Mutating a minibinder against an Agenet domain

A phenylalanine on a loop of the target is the landmark of this site, with aromatic neighbours on one side and glutamates nearby. The target is an Agenet domain-containing protein from Ranunculales, possibly just one domain of it, and the binder has 70 residues and three helices.

Target sequence: MSFKKGDSVEVHSNQEGFVGSYFAAKVVMPMGKNKYLVEYQTLVTDDDKKQMLQEVVNAREIRPTPPEILVPRFYLLDTVDVWDNDGWWVGRVNFRPTLKEYSVYFESTGEEIDYPYHNMRLHQEWENGKWYPSPRHNVVSYSRDS

Starting binder: MSEVITREEAREEFVRALRPLLDEARRQGIEGPPSELYERFSPALERQLPPQVFYMMKPFGRQFIAELLR

Here is the predicted structure of the unmutated complex.
């Protein structure tokens, strides 16, 4: 799989601290040896100057921007990506406290945080040039009783 | 041309600054979930770290704290 200048990608890593995050970037140029210089769309080097971060990454650390999968709602145990802190963070839907929000559990931190539908997308895996959406069980998310 | 730093290099520097802050909080009996601890430490980290390192690693601070607590 090869990428070219201008391609929209997402950067990820299996290293501790970074697992379960995806950050949008554009390919600046191939660097040879399966490496690419990318420019992040949200990560900066200085808050005041708004200079976008650039990083040399391995091809295995990038994927194309995933296709949109529009669903009317999320269900209990759906694996989702949540937009927060300038990136996408993988979590699992635990329950639905309101009609417009979902509670999402993040295994990496042990935290459960509420997010609106519009900050969420179904999680997808990129393998061997193909997209694999996470399995769905069509189970209604539970509201917590008082 | 600006120097390019990797996330791995920035993580090492960030965690090195974070660890003493977490150790001191634990000695003082300060507890909480990673998000609350990070909000407490973030101003000190911003002052101590080069801006490039701080802003690159800022989104990951909660996860770094969670790893150090394990």
């Amino acid at each position: 799989m090869s990428f070219k200048k201008g391609d929209s990608v997402e950067v990820h890593s299996n290293q501790e601290g970074f697992v379960g995050s995806y950050f949008a970037a554009k390919v600046v140029m191939p660097m040879g040896k399966n490496k690419y210089l990318v420019e992040y769309q949200t990560l900066v080097t200085d808050d005041d100057k708004k200079q976008m971060l650039q990083e040399v990454v391995n091809a295995r650390e990038i994927r194309p921007t995933p296709p949109e999968i529009l669903v009317p709602r999320f269900y209990l145990l759906d694996t989702v990506d949540v937009w927060d802190n300038d990136g996408w963070w993988v979590g699992r839907v635990n329950f639905r406290p309101t009609l417009k929000e979902y509670s999402v559990y993040f295994e990496s931190t042990g935290e459960e945080i509420d997010y609106p539908y519009h900050n969420m997308r179904l999680h997808q895996e990129w393998e061997n040039g193909k997209w694999y959406p996470s399995p769905r069980h069509n189970v209604v998310s539970y509201s917590r009783d008082s | 041309m600006s120097e390019v730093i990797t996330r791995e290099e920035a993580r090492e520097e960030f965690v090195r600054a974070l660890r003493p802050l977490l150790d001191e909080a634990r000695r003082q009996g300060i507890e909480g979930p990673p998000s609350e601890l990070y909000e407490r430490f973030s101003p000190a980290l911003e002052r101590q770290l080069p801006p490039q390192v701080f802003y690159m690693m800022k989104p990951f601070g909660r996860q770094f704290i969670a790893e150090l607590l394990r």

All structures and changes in binding described here are computed, not measured. Each round makes one mutation in the parent, the best binder so far. The binder's first and third helices both reach that landmark, the target's Phe18.

Round 1. The binder's Phe60, in the third helix, nestles against the target's Phe18, Phe23 and Trp89. Would methionine in place of Phe60 tighten or loosen the grip?

Prediction: Neither, likely, and the parent stays. Methionine touches the same rings, though the binder's Tyr55 and Gln63 lose some contact. Its flexible, sulfur-bearing chain probably adapts to the aromatic surface.

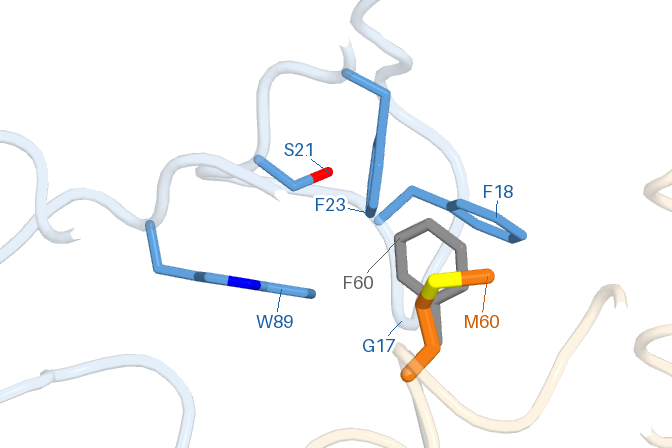
Methionine in place of Phe60 near Phe18, Phe23 and Trp89, with the old side chain gray, the new one orange and target residues blue. In every panel, a dashed line is a polar contact in that particular model; the text goes by what most predictions agree on, which may be fewer bonds.

Round 2. Arg7, in the binder's first helix, lies against the target's Phe18 and holds its Glu55 by a salt bridge and a backbone hydrogen bond. Is aspartate in place of Arg7 a gain-of-affinity substitution?

Prediction: No, affinity falls steeply. The variant cannot be placed reliably on the target, so its contacts are unknown. A short acid would presumably forfeit the salt bridge and repel Glu55.

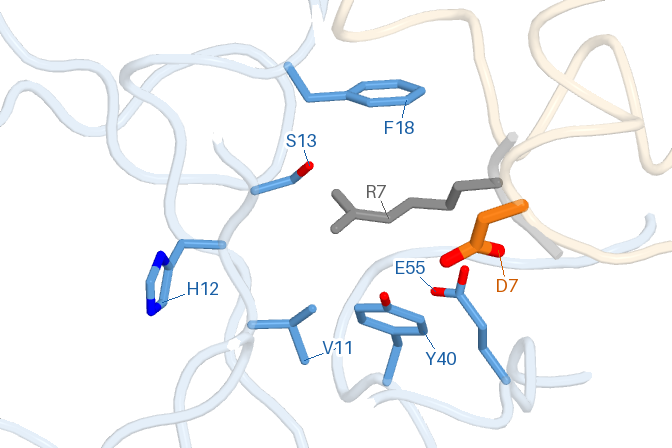
Aspartate in place of Arg7, overlaid on the parent's pose, near the target's Phe18 and Glu55.

Round 3. Pro59, in the binder's third helix, rests on the target's Phe23 and Leu43. Would aspartate in place of Pro59 change how it binds?

Prediction: Yes, it binds more weakly. Again no trustworthy arrangement emerges. The likely cost is stripping water from a charged group to set it against a nonpolar surface.

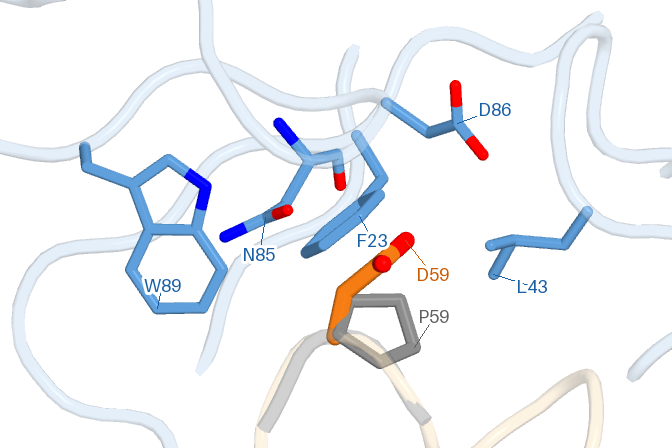
Aspartate in place of Pro59, near the target's Phe23, Leu43 and Trp89.

Round 4. Glu3, in the binder's opening loop, has no lasting contact with the target. Does arginine in place of Glu3 improve complementarity?

Prediction: Yes, binding improves, and this becomes the parent. Arg3 finds no steady partner either. The binder's Arg11 gains a salt bridge to the target's Glu16, while its Glu8, Gln63 and Phe64 lose contacts. Reversing the charge may suit this acidic site from a distance.

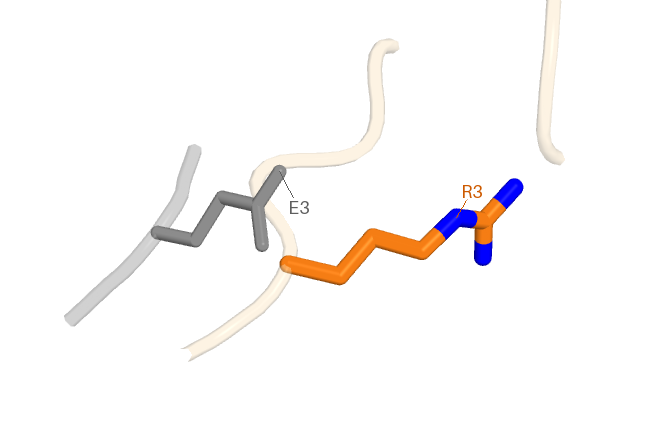
Arginine in place of Glu3, with the old binder overlaid on the new pose and no target residue close enough to draw.

Round 5. The binder's Phe60 still meets the target's Phe18, Phe23 and Trp89. Weaker or stronger: the binder with histidine in place of Phe60?

Prediction: Neither, so phenylalanine stays. Histidine keeps the same partners, with small shifts elsewhere. A flat ring seems to serve here even when smaller and more polar.

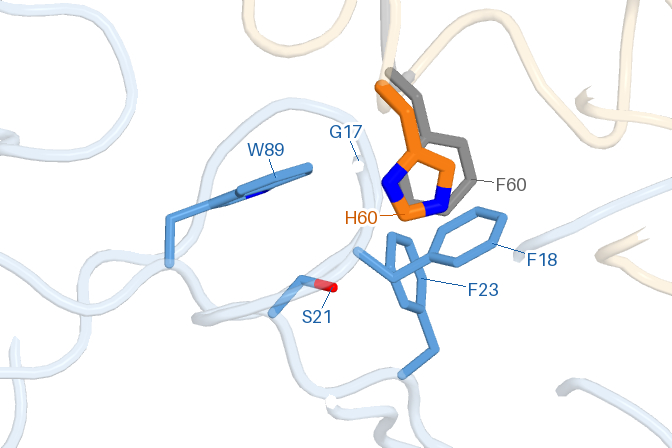
Histidine in place of Phe60, among the target's Phe18, Phe23 and Trp89.

Round 6. Glu67, late in the binder's third helix, hydrogen bonds to the backbone of the target's Gly17 and presses against its similarly charged Glu16. Does isoleucine in place of Glu67 send binding up, down or leave it flat?

Prediction: Up, and the mutation is carried forward. Isoleucine still touches Glu16, and the binder's Phe64 regains the target's Phe18. Relief from repulsion probably outweighs the losses: the bond to Gly17, the binder's Arg11 salt bridge, and its Arg70 hydrogen bond to the target's Ser108.

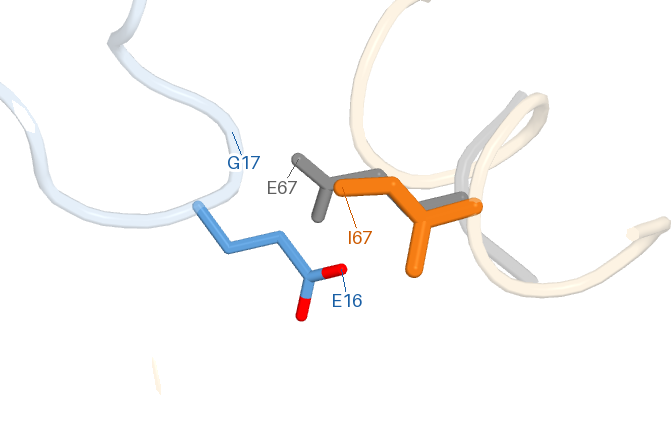
Isoleucine in place of Glu67, beside the target's Glu16 and Gly17.

Round 7. Arg11, in the binder's first helix, now simply leans on the target's Phe18. Would tyrosine in place of Arg11 tighten or loosen the grip?

Prediction: Neither, likely, and arginine remains. Tyrosine leans on the same ring, suggesting that covering Phe18 matters more than charge at this position.

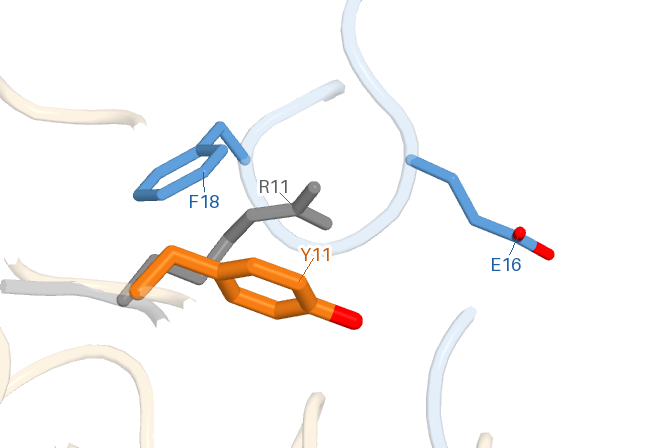
Tyrosine in place of Arg11, near the target's Glu16 and Phe18.

Round 8. In the current parent, Arg7 lies against the target's Phe18 and Glu55. Is asparagine in place of Arg7 a gain-of-affinity substitution?

Prediction: No, it sharply reduces affinity. Asparagine touches Phe18 and hydrogen bonds to Glu55, but a short neutral amide apparently cannot replace arginine's reach and charge.

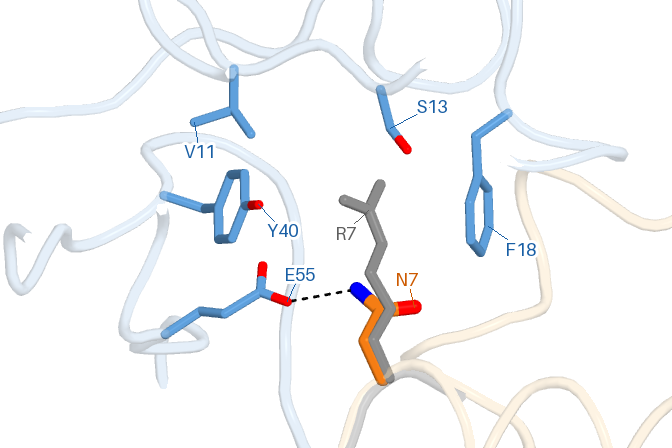
Asparagine in place of Arg7, near the target's Phe18, Tyr40 and Glu55.

Round 9. Phe60 remains the binder's contact with the target's cluster of Phe18, Phe23 and Trp89. Would isoleucine in place of Phe60 make it bind any differently?

Prediction: Yes, far more weakly. Isoleucine touches the same rings, and the binder's Gln63 even gains a hydrogen bond to the target's Ser108, so the contacts do not explain the drop. Branching next to the backbone may fit the cluster, or the helix, poorly.

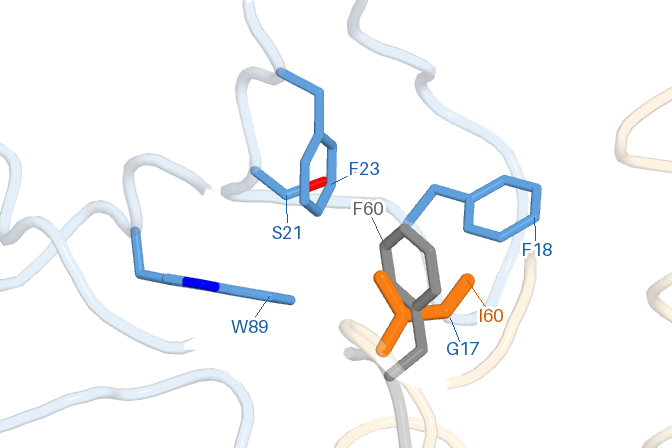
Isoleucine in place of Phe60, facing the target's Phe18, Phe23 and Trp89.

Round 10. Ser35, in the binder's second helix, hydrogen bonds to the target's Glu111 through both side chain and backbone. Does aspartate in place of Ser35 improve complementarity?

Prediction: No, binding worsens. Aspartate keeps no steady target contact, and the binder's neighbouring Pro34 also leaves Glu111. Repulsion between the acids is the probable cause.

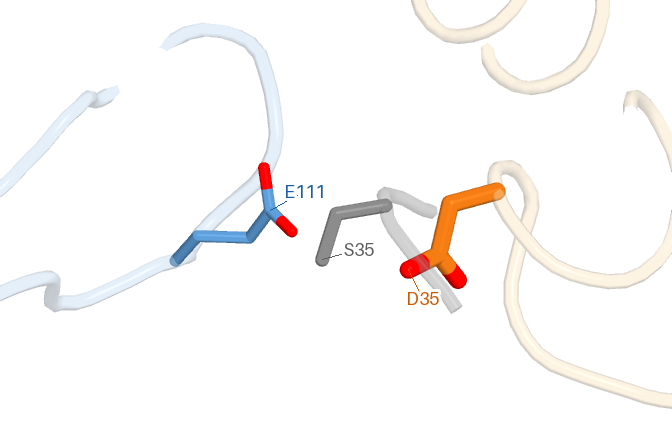
Aspartate in place of Ser35, near the target's Glu111.

Round 11. Arg62, in the binder's third helix, forms a salt bridge with the target's Asp84. Weaker or stronger: the binder with lysine in place of Arg62?

Prediction: Neither, and the parent stands. Lysine pairs with the target's Glu111 instead and touches its Thr109. One salt bridge seems to compensate for the other.

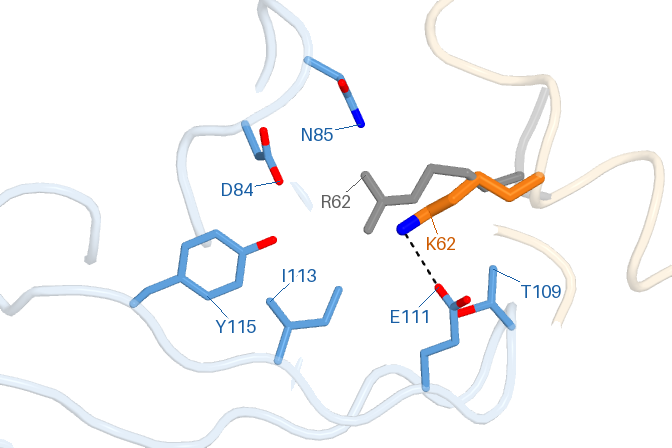
Lysine in place of Arg62, near the target's Asp84, Thr109 and Glu111.

Round 12. The binder's Arg7 still spans the target's Phe18 and Glu55. Up, down or flat: how does glutamine in place of Arg7 affect binding?

Prediction: Down. Glutamine keeps Phe18 but loses Glu55. The drop is smaller than with asparagine, perhaps because length helps even without a positive charge.

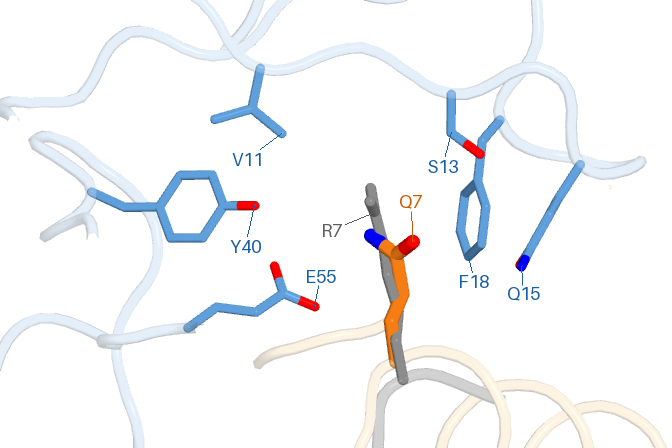
Glutamine in place of Arg7, near the target's Phe18, Tyr40 and Glu55.

Round 13. The binder's Phe60 sits, as before, among the target's Phe18, Phe23 and Trp89. Would leucine in place of Phe60 tighten or loosen the grip?

Prediction: Loosen it, though less than isoleucine does. Leucine reaches the same rings, but the binder's Phe64 slips off Phe18. Since methionine and histidine are tolerated, shape seems to count for more than greasiness, with branched aliphatic chains fitting badly.

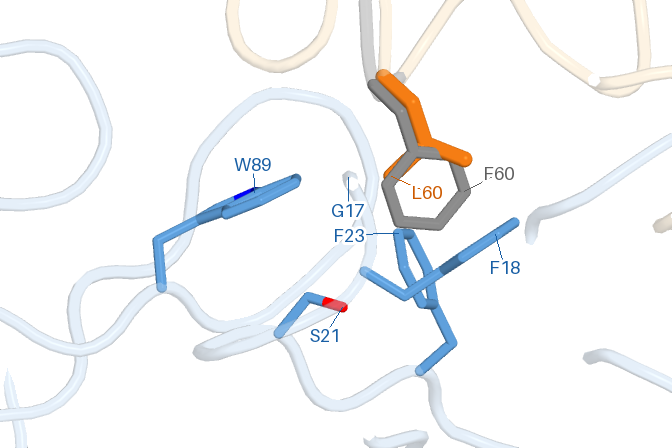
Leucine in place of Phe60, against the target's Phe18, Phe23 and Trp89.

Round 14. Gln63, in the binder's third helix, touches the target's Gly17, Trp89 and Thr109. Is arginine in place of Gln63 a gain-of-affinity substitution?

Prediction: Yes, affinity improves, giving a new parent. Arginine lies against Trp89 and hydrogen bonds to the target's Ser108 and the backbone of its Gly17 and Val19. Its guanidinium group probably suits both the aromatic ring and the loop's carbonyl oxygens. The binder's Arg7, Gln52 and Pro59 also gain contacts, while its Pro34, Ser35 and Arg62 lose some.

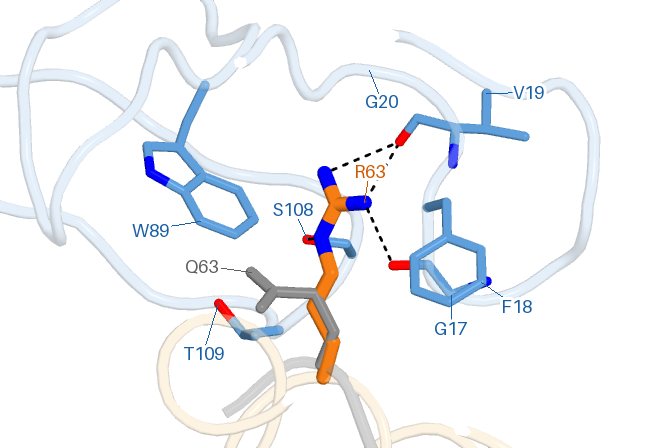
Arginine in place of Gln63, near the target's Gly17, Val19, Trp89 and Ser108.

Round 15. The binder's Arg7 now touches the target's Val11 and Phe18, hydrogen bonds to its His12 backbone, and forms salt bridges with its Glu55 and Glu61. Would lysine in place of Arg7 change how it binds?

Prediction: Yes, it binds more weakly. Lysine keeps Phe18 and Glu55 and hydrogen bonds to the target's Tyr40, but gives up Val11, His12 and Glu61. Charge alone appears insufficient, as arginine's broad tip can engage more partners at once.

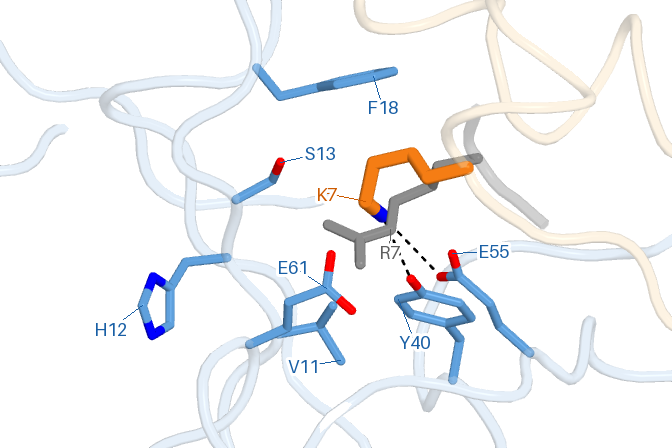
Lysine in place of Arg7, near the target's His12, Phe18, Tyr40, Glu55 and Glu61.

Round 16. Tyr55, in the binder's third helix, lies along the target's loop at Val44, Asp46 and Asp47. Does phenylalanine in place of Tyr55 improve complementarity?

Prediction: No, binding is essentially unchanged, and tyrosine stays. Phenylalanine covers the same residues, so the hydroxyl appears to add little.

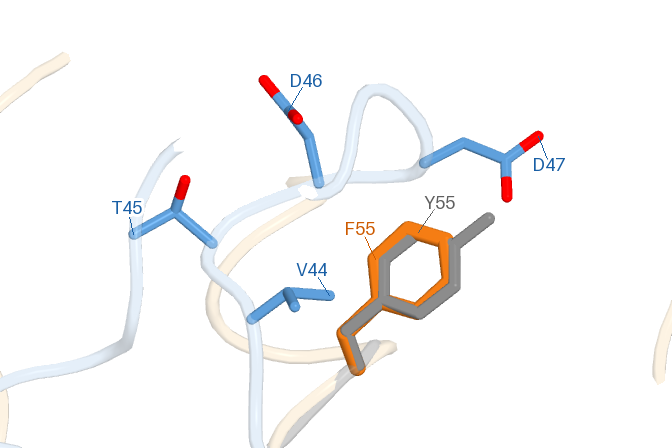
Phenylalanine in place of Tyr55, along the target's Val44, Asp46 and Asp47.

Round 17. Phe64, in the binder's third helix, rests against the target's Gly17 and Phe18. Weaker or stronger: the binder with tyrosine in place of Phe64?

Prediction: Stronger, and the mutation is kept. Tyrosine leaves Phe18 but stays on Gly17 and hydrogen bonds to the backbone of the target's Glu16, a bond the binder's Arg11 loses. Here the hydroxyl has a partner, which plausibly explains the gain. The binder's Arg3 may contribute too, now forming a salt bridge with the target's Glu39 and pairing backbones with its Gln54.

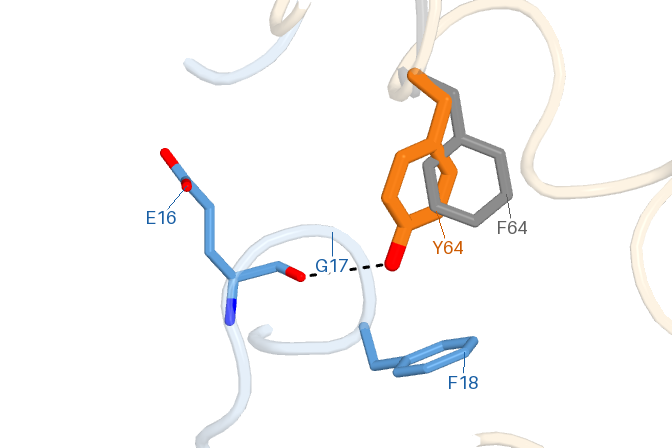
Tyrosine in place of Phe64, beside the target's Glu16, Gly17 and Phe18.

The best design overall carries Arg3, Arg63, Tyr64 and Ile67. It is predicted to bind far better than the starting binder, with a confidently modelled interface.

Final binder: MSRVITREEAREEFVRALRPLLDEARRQGIEGPPSELYERFSPALERQLPPQVFYMMKPFGRRYIAILLR

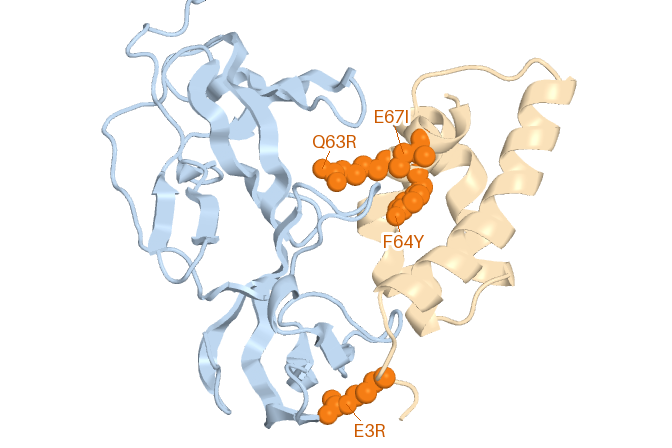
The final complex, with the target pale blue, the binder pale orange and side chains that differ from the start as orange spheres.

What does this target want from a binder? The predictions favor arginine at binder position 7, reaching past the target's Phe18 to its Glu55 and Glu61. Every replacement tried there does worse, the shortest most of all. At binder position 60 they favor a flat ring or flexible methionine against the target's Phe18, Phe23 and Trp89, with Pro59 retained alongside.

The target's loop from Glu16 to Gly20 offers backbone hydrogen bonds, and the predictions favor arginine at binder position 63 and tyrosine at 64 to take them up. They also favor arginine at 3 and uncharged isoleucine at 67. Binder positions 11, 55 and 62 tolerate the alternatives tried.

The things to avoid, by these predictions, are branched aliphatic side chains at binder position 60 and acids at 3, 7, 35, 59 or 67, where they approach the target's own acidic groups or its nonpolar surface.